Researcher: The target is a DUF3343 domain-containing protein from Actinomycetota: MNESNCYVILFDSTHQALSGEKALKEGGIKHAVINTPREFSVDCGISLRVEPHLKDDAVSALDAGGVMHAGVEPYRSRWK

The starting antibody Fv, numbered sequentially along each chain, is: VH: QVQLQESGPGLVKPSQTLSLTCTVSAYSITSRDLWNWIRQHPGKGLEWIGYINSKGKTYYNPSLKSRVTISRDTSKNQFSLKLSSVTAADTAVYYCARLTYAGEDASWGQGTTLTVSS VL: DIQMTQSPSSLSASVGDRVTITCRASQNIYIQLAWYQQKPGKVPKPLIYSASNLQSGVPSRFSGSGSGTDFTLTISSLQPEDVATYFCHQLLMGPFTFGAGTKLELK

Predicted starting complex, target first:
Amino acid sequence: MNESNCYVILFDSTHQALSGEKALKEGGIKHAVINTPREFSVDCGISLRVEPHLKDDAVSALDAGGVMHAGVEPYRSRWK
Amino acid sequence: QVQLQESGPGLVKPSQTLSLTCTVSAYSITSRDLWNWIRQHPGKGLEWIGYINSKGKTYYNPSLKSRVTISRDTSKNQFSLKLSSVTAADTAVYYCARLTYAGEDASWGQGTTLTVSS
Amino acid sequence: DIQMTQSPSSLSASVGDRVTITCRASQNIYIQLAWYQQKPGKVPKPLIYSASNLQSGVPSRFSGSGSGTDFTLTISSLQPEDVATYFCHQLLMGPFTFGAGTKLELK
């Protein structure tokens, strides 16, 4: 199956990723911290995963917090 | 199977610069992952020295940053450590290692012992 | 820097015992933790990545658990070949620090 089941928010640094996690937490946005999927070429080992219906809310929370990110990509996660 | 092998002198005099090279086979150091130097002191644990990533960007342990240079020669698929102004405290087994951020597929060289003789 | 505290520093156990080794991070490292086994005179051998995933070729008696700051390595039934020092290693951010190690011996 090639269908995505989530979005992955990518960052260029661990500091940006941690700031992003804080912003999502403060905004009450359900998320998970995951290892950056190997298919993405960024200089950060962690990324944020969100369910599809929360993608826009997550991006808004990052923008409101002034948190820069390196992209938001559809992804297929085997997360539990 | 990716393989890493350290090479360099076993003995260095105080105040000199240590120079070690890690030769990598069966996997390109420009493909991905982190290409690390790690050392283990006698009677102490493991100390991370730094890495060079697949794009050539380096990161160093702040405790060593003023004395450390990590570089690479992509045509030979090698990366190297230079540690300046060595003292007896730098006596250790030095390892090169391929690490990912997740730790999956971690591979270590066999290690090479450096002794700093006062 | 993120400090990694292992406990106990050493322990003795009998063949067949369940062995538990813990590692605590000084701050949240999510699941960015690996476990290594090192036998005397040998290079550290990877055991566990991402807190709970078994490296290829590692016996199923080894398992890892935890997230955040508290992590555990478990050997479900100790074998003689498991005598070694075990290290945890955080991979969240540099410097990528190691725990001081836990020396496991047979009774």

Modeller: Every structure and binding outcome here is computed from a model, not measured.

Researcher: What happens with aspartate in place of H:Arg32? That arginine lies against the target's Arg38 and hydrogen bonds to its backbone, despite their like charges.

Modeller: Predicted binding is much weaker, and the model finds no reliable placement for the antibody. An acid might seem a better partner for Arg38, but aspartate probably lacks the reach and cannot donate that hydrogen bond.

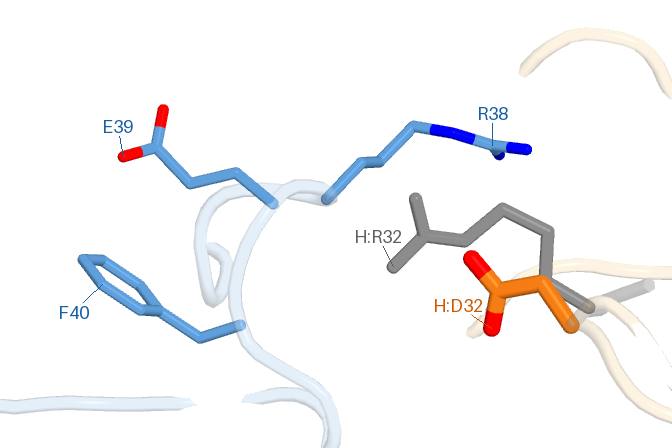
Aspartate in place of H:Arg32 near the target's Arg38, Glu39 and Phe40, with the old side chain gray, the new one orange and target residues blue. Throughout, dashed lines are the polar contacts of just the one model drawn; the text counts only contacts that most of the models share.

Researcher: Take tyrosine in place of H:Arg32, phenylalanine in place of H:Tyr101 and leucine in place of L:Ile31. H:Tyr101 rests on the target's Cys44 and Gly45, while L:Ile31 grazes its Asn35.

Modeller: Predicted binding is about the same, so the starting antibody remains the working design. H:Tyr32 lies against target Glu39, H:Phe101 covers Asp43, Cys44 and Gly45, and L:Leu31 makes no lasting contact. Gains and losses may cancel.

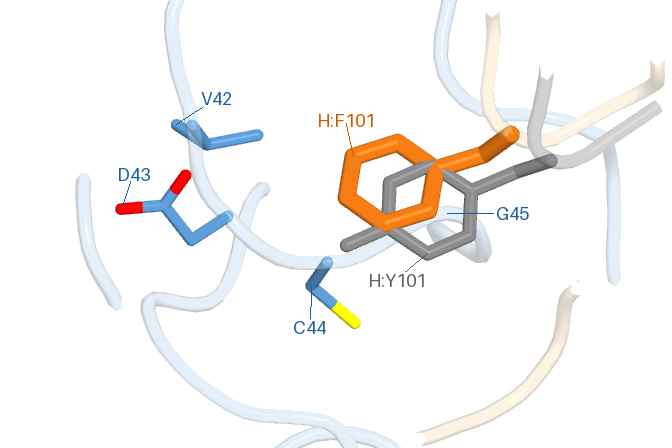
Phenylalanine in place of H:Tyr101, with target residues Val42 to Gly45.

Researcher: What about alanine in place of L:Tyr30? The tyrosine sits against the target's Leu18, Glu21 and Val33, and hydrogen bonds to Glu21.

Modeller: That is a far poorer predicted binder, with no dependable docked structure. A methyl group presumably cannot cover the hydrophobic patch where helix meets strand, and it offers the glutamate no hydrogen bond.

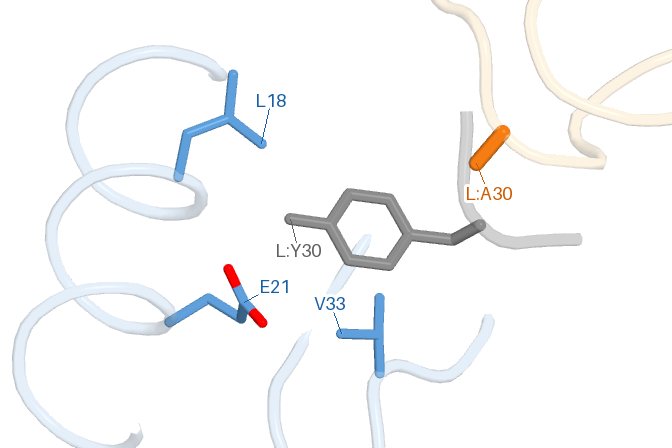
Alanine in place of L:Tyr30, with the target's Leu18, Glu21 and Val33.

Researcher: And threonine in place of L:Tyr30, facing those same residues?

Modeller: Again predicted binding is much weaker, and the complex is uncertain. Threonine has a hydroxyl, but close to the backbone. The site seems to need the ring, both for packing and to carry the hydroxyl out to target Glu21.

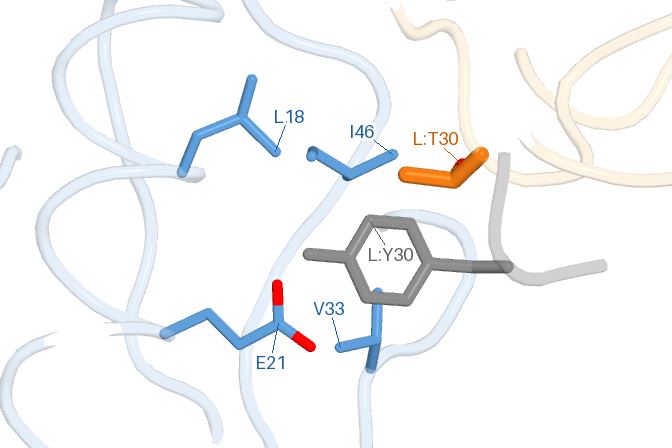
Threonine in place of L:Tyr30, with the target's Leu18, Glu21, Val33 and Ile46.

Researcher: H:Asp33 forms a salt bridge with the target's Arg38. How does alanine in place of H:Asp33 fare?

Modeller: It is a poorer predicted binder. The alanine makes no stable contact. H:Glu104 takes up a salt bridge with Arg38 and H:Lys55 gains one with target Asp43, while H:Ala102 leaves target Asn35. The new pairings apparently do not make up for the losses.

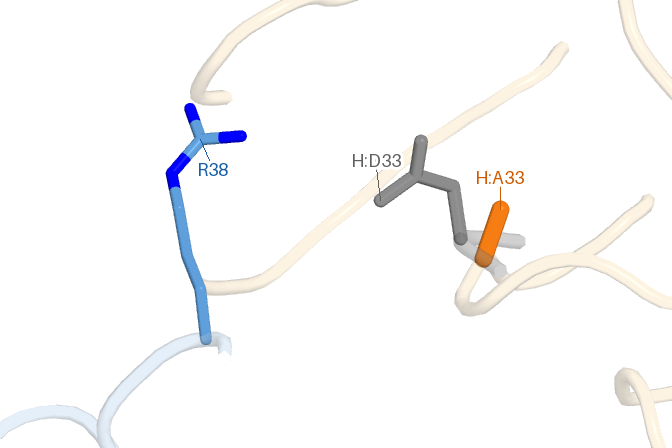
Alanine in place of H:Asp33, with the target's Arg38.

Researcher: Consider serine in place of H:Ala102, aspartate in place of H:Glu104 and phenylalanine in place of L:Ile31. The alanine rests on target Asn35, the isoleucine just brushes it, and the glutamate grazes Arg38.

Modeller: Predicted binding is stronger, and this variant becomes the working design. H:Ser102 stays against Asn35 and H:Asp104 remains marginal, while L:Phe31 spreads over the target's Val33, Ile34 and Asn35. A broad ring on that strand is a plausible reason, but the credit belongs to the three mutations together.

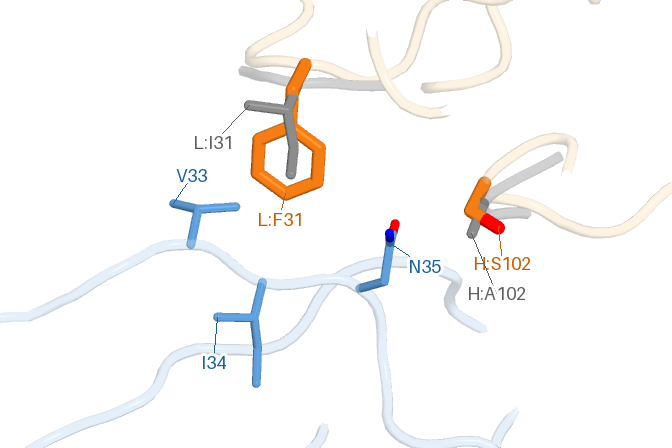
Phenylalanine in place of L:Ile31 and serine in place of H:Ala102, with the target's Val33, Ile34 and Asn35.

Researcher: What does lysine in place of L:Gln32 do? The glutamine hydrogen bonds to target Asn35 and leans on Ile46.

Modeller: It gives a better predicted binder, so the lysine joins the working design. Its amine can donate a hydrogen bond and its long stem suits a hydrophobic neighbour. Both contacts are the same as before, though, so they do not explain the gain.

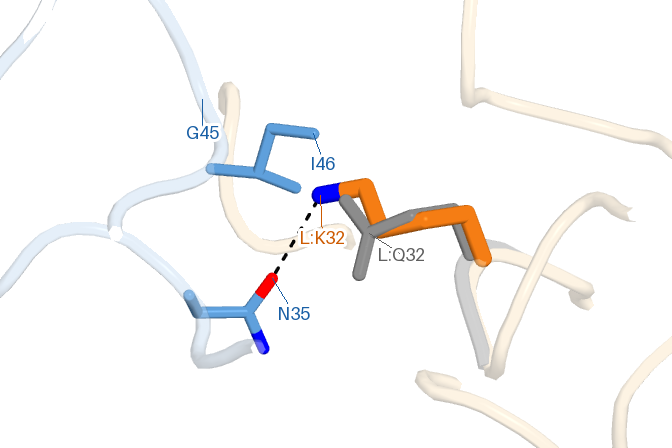
Lysine in place of L:Gln32, with the target's Asn35, Gly45 and Ile46.

Researcher: Suppose we put alanine in place of H:Thr100, histidine in place of H:Tyr101 and tyrosine in place of L:Phe31. On the target, the threonine skims Arg38, H:Tyr101 now covers Asp43 and Gly45, and the phenylalanine lies along Val33 to Asn35.

Modeller: Predicted binding is far weaker. H:His101 keeps only Asp43, and neither H:Ala100 nor L:Tyr31 holds a contact. Reduced packing at both aromatic positions may be responsible, though no one mutation can be blamed.

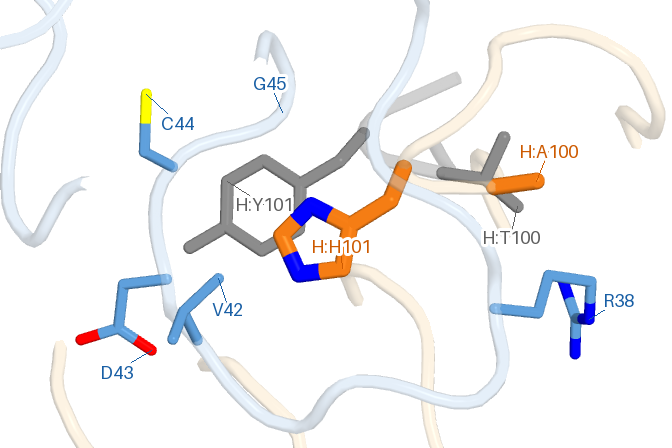
Histidine in place of H:Tyr101 and alanine in place of H:Thr100, with the target's Arg38 and Val42 to Gly45.

Researcher: How about glycine in place of H:Arg32, aspartate in place of H:Ser54 and isoleucine in place of H:Ser102? The arginine holds target Arg38, and H:Ser54 has no regular partner. H:Ser102 touches target Asn35 and makes a backbone hydrogen bond with it.

Modeller: Predicted binding is essentially unchanged, and the working design stays. The glycine loses contact, H:Asp54 sits near the like-charged target Asp43, and H:Ile102 lies against Asn35 and Arg38. Arg38 exchanges its salt bridge with H:Asp33 for bridges to H:Asp104 and H:Asp105. Opposing effects could be balancing out.

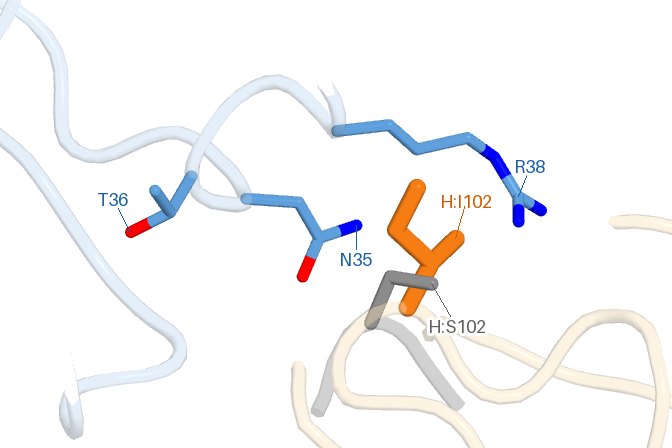
Isoleucine in place of H:Ser102, with the target's Asn35, Thr36 and Arg38.

Researcher: And aspartate in place of H:Ser54 alone, where the serine is clear of the target?

Modeller: This variant is a better predicted binder and becomes the working design. The aspartate has no lasting target contact either, but H:Tyr101 gains a hydrogen bond to the backbone of target Asp43. The effect is probably indirect, perhaps through how the binding loops settle.

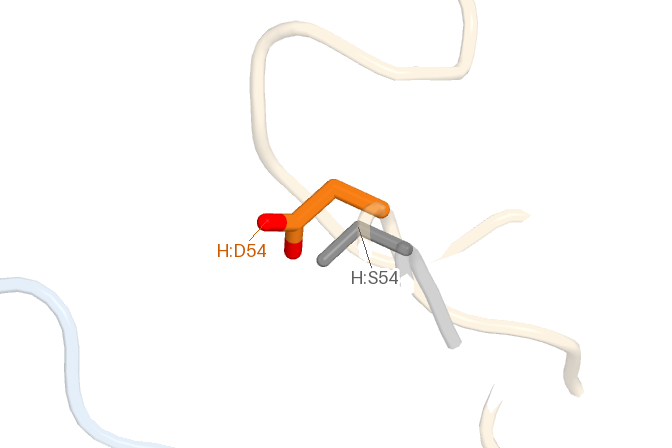
Aspartate in place of H:Ser54, with no target residue near enough to be drawn.

Researcher: Now take phenylalanine in place of H:Lys55, tyrosine in place of H:Lys57 and tryptophan in place of H:Arg98. Both lysines form salt bridges with target Asp43, and H:Lys55 also hydrogen bonds to Ser41. H:Arg98 sits near the target's like-charged Arg38.

Modeller: Predicted binding is much weaker, with no trustworthy arrangement of the complex. Aromatic rings cannot replace the charges around Asp43, which is one likely cost, but the tryptophan could also be responsible.

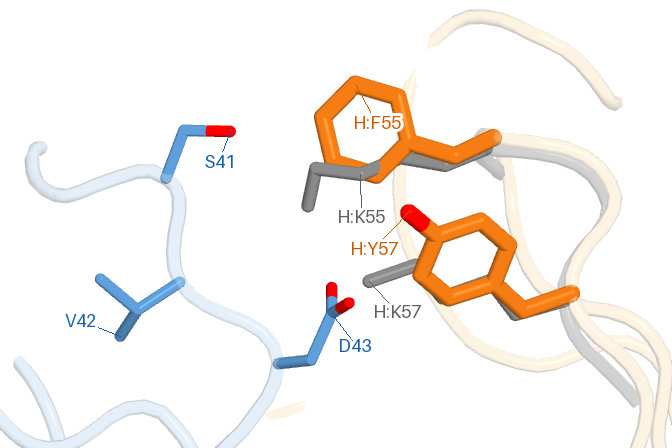
Phenylalanine in place of H:Lys55 and tyrosine in place of H:Lys57, overlaid on the earlier design's pose beside the target's Ser41, Val42 and Asp43.

Researcher: H:Leu99 makes no consistent contact with the target. What comes of tyrosine in place of H:Leu99?

Modeller: The variant is a poorer predicted binder. The tyrosine makes no such contact either, yet H:Asn53 and H:Tyr101 lose their hydrogen bonds to target Asp43, and H:Arg32 switches from the backbone of Arg38 to that of Val42. The larger ring may push neighbouring loops out of position.

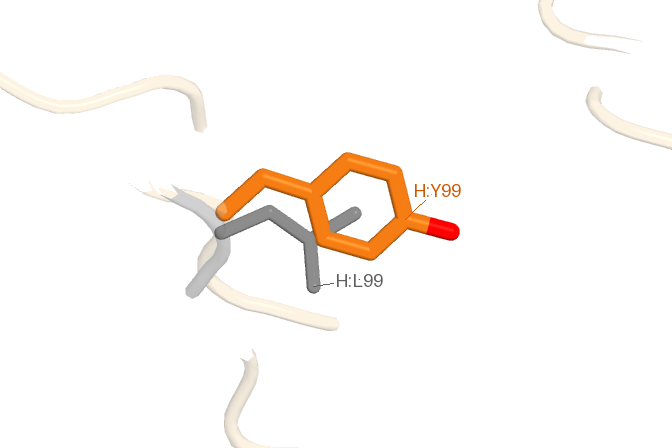
Tyrosine in place of H:Leu99, with no target residue close enough to appear.

Researcher: What about isoleucine in place of L:Leu92? The leucine nestles against the target's Thr14 and Ile46, with a backbone hydrogen bond to Thr14.

Modeller: Predicted binding is weaker. The hydrogen bond and the Ile46 contact survive, but the packing against Thr14 goes. Isoleucine branches closer to the backbone, so shape seems to matter here as well as hydrophobicity.

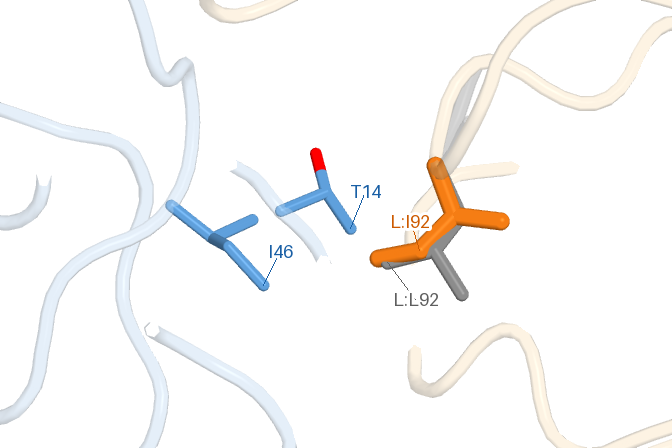
Isoleucine in place of L:Leu92, with the target's Thr14 and Ile46.

Researcher: Take tryptophan in place of H:Arg98 by itself. The arginine's only relation to the target is its like charge near Arg38.

Modeller: That makes a much poorer predicted binder. The tryptophan finds no stable partner, and three binder residues lose hydrogen bonds: H:Asn53 and H:Tyr101 with target Asp43, and H:Lys55 with Ser41. The arginine may support the shape of CDR-H3, or the tryptophan may be too bulky there.

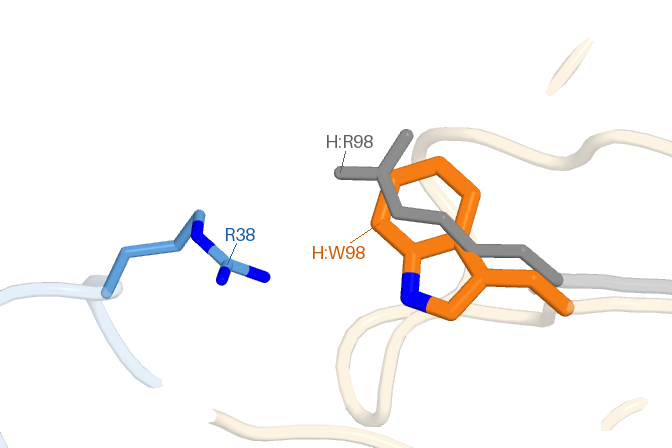
Tryptophan in place of H:Arg98, with the target's Arg38.

Researcher: What of glycine in place of H:Asp33, glutamate in place of H:Asn53 and arginine in place of L:Tyr30? On the target, the aspartate pairs with Arg38, the asparagine hydrogen bonds to Asp43, and the tyrosine covers Leu18, Glu21 and Val33.

Modeller: Predicted binding is far weaker, and the model cannot settle on a pose. The variant removes a salt bridge, puts an acid beside Asp43 and takes the ring off a hydrophobic patch. Any of these could contribute.

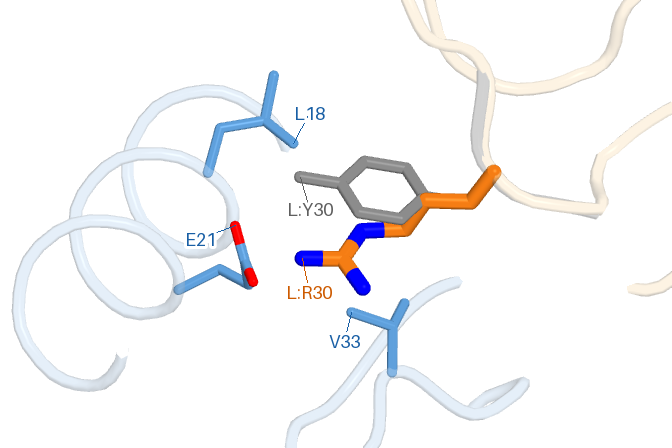
Arginine in place of L:Tyr30, laid onto the earlier design's pose with the target's Leu18, Glu21 and Val33.

Researcher: And arginine in place of L:Phe31, whose ring lies across the target's Val33, Ile34 and Asn35?

Modeller: It is a far poorer predicted binder, with no convincing bound structure. A flexible, charged side chain probably suits this largely hydrophobic stretch of strand much less than a nonpolar ring does.

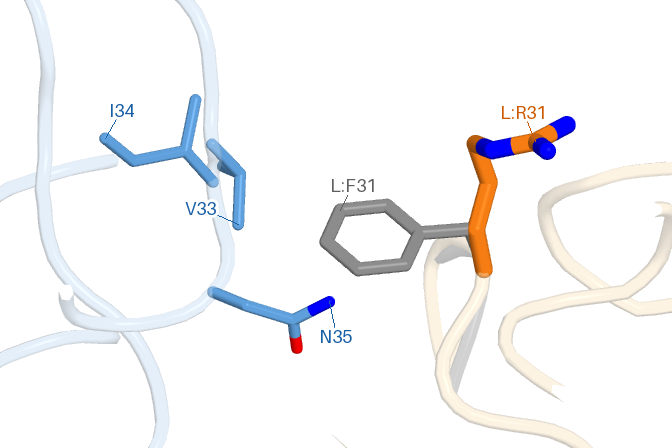
Arginine in place of L:Phe31, superposed on the earlier design's pose with the target's Val33, Ile34 and Asn35.

Researcher: Consider threonine in place of H:Arg98, serine in place of H:Thr100 and proline in place of L:Ser50. The arginine is near target Arg38, H:Thr100 grazes it, and L:Ser50 hydrogen bonds to Asn35.

Modeller: Predicted binding is much weaker. Neither new heavy-chain residue holds a contact, and the proline, which has no hydrogen bond donor, only brushes Asn35. H:Ser102 leaves Asn35 too. H:Asp104 replaces H:Asp33 as the partner of Arg38, and H:Lys55 loses its salt bridge to target Asp43. This would fit a structural role for H:Arg98, but the mutations cannot be separated.

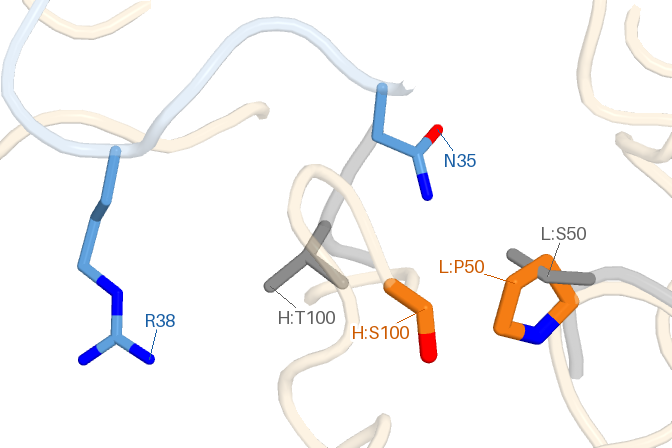
Proline in place of L:Ser50 and serine in place of H:Thr100, with the target's Asn35 and Arg38.

Researcher: What about glycine in place of H:Arg32 on its own? The arginine still lies against target Arg38 and bonds to its backbone.

Modeller: The result is a poorer predicted binder. Glycine makes neither contact, and H:Tyr101 loses its hydrogen bond to the backbone of target Asp43. The arginine seems to help hold this loop of the target. When glycine appeared in the earlier combination, the accompanying mutations may have offset its cost.

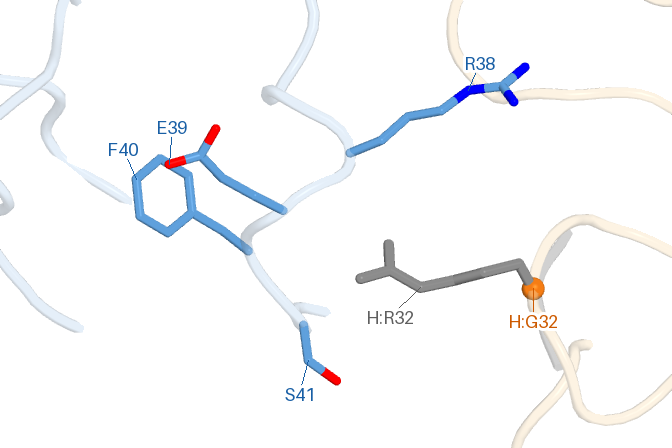
Glycine in place of H:Arg32, with target residues Arg38 to Ser41.

Researcher: Which design comes out best overall?

Modeller: The working design, with aspartate in place of H:Ser54, serine in place of H:Ala102, aspartate in place of H:Glu104, phenylalanine in place of L:Ile31 and lysine in place of L:Gln32. It is a far better predicted binder than the start, and its interface is modelled with confidence.

Its sequence is: VH: QVQLQESGPGLVKPSQTLSLTCTVSAYSITSRDLWNWIRQHPGKGLEWIGYINDKGKTYYNPSLKSRVTISRDTSKNQFSLKLSSVTAADTAVYYCARLTYSGDDASWGQGTTLTVSS VL: DIQMTQSPSSLSASVGDRVTITCRASQNIYFKLAWYQQKPGKVPKPLIYSASNLQSGVPSRFSGSGSGTDFTLTISSLQPEDVATYFCHQLLMGPFTFGAGTKLELK

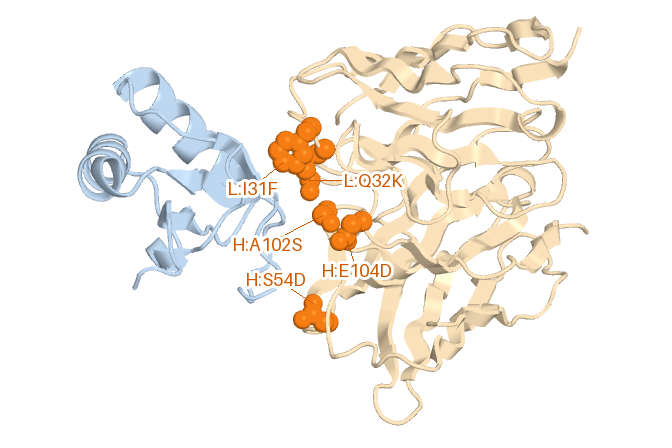
The whole final complex, with the target pale blue, the binder pale orange and side chains that differ from the start as orange spheres.

Researcher: So what does this target want from a binder?

Modeller: On its helix and strand surfaces, the predictions favor well-fitted packing: tyrosine at L:30 over Leu18, Glu21 and Val33, phenylalanine at L:31 along Val33 to Asn35, and leucine at L:92 against Thr14 and Ile46. Lysine is preferred to glutamine at L:32, where it joins L:Ser50 in hydrogen bonding to Asn35.

On the target's loop, they favor polar partners. Arg38 takes a salt bridge from H:Asp33 and a backbone hydrogen bond from H:Arg32. Asp43 is surrounded by H:Asn53, H:Lys55, H:Lys57 and the ring of H:Tyr101, although those were only changed in combinations. Aspartate at H:54 appears to help indirectly.

The predictions argue against small residues at L:30, arginine at L:31, isoleucine at L:92, alanine at H:33, aspartate or glycine alone at H:32, and bulky rings at H:98 or H:99. They also favor keeping H:Arg98, even though its charge matches that of the target's nearby Arg38.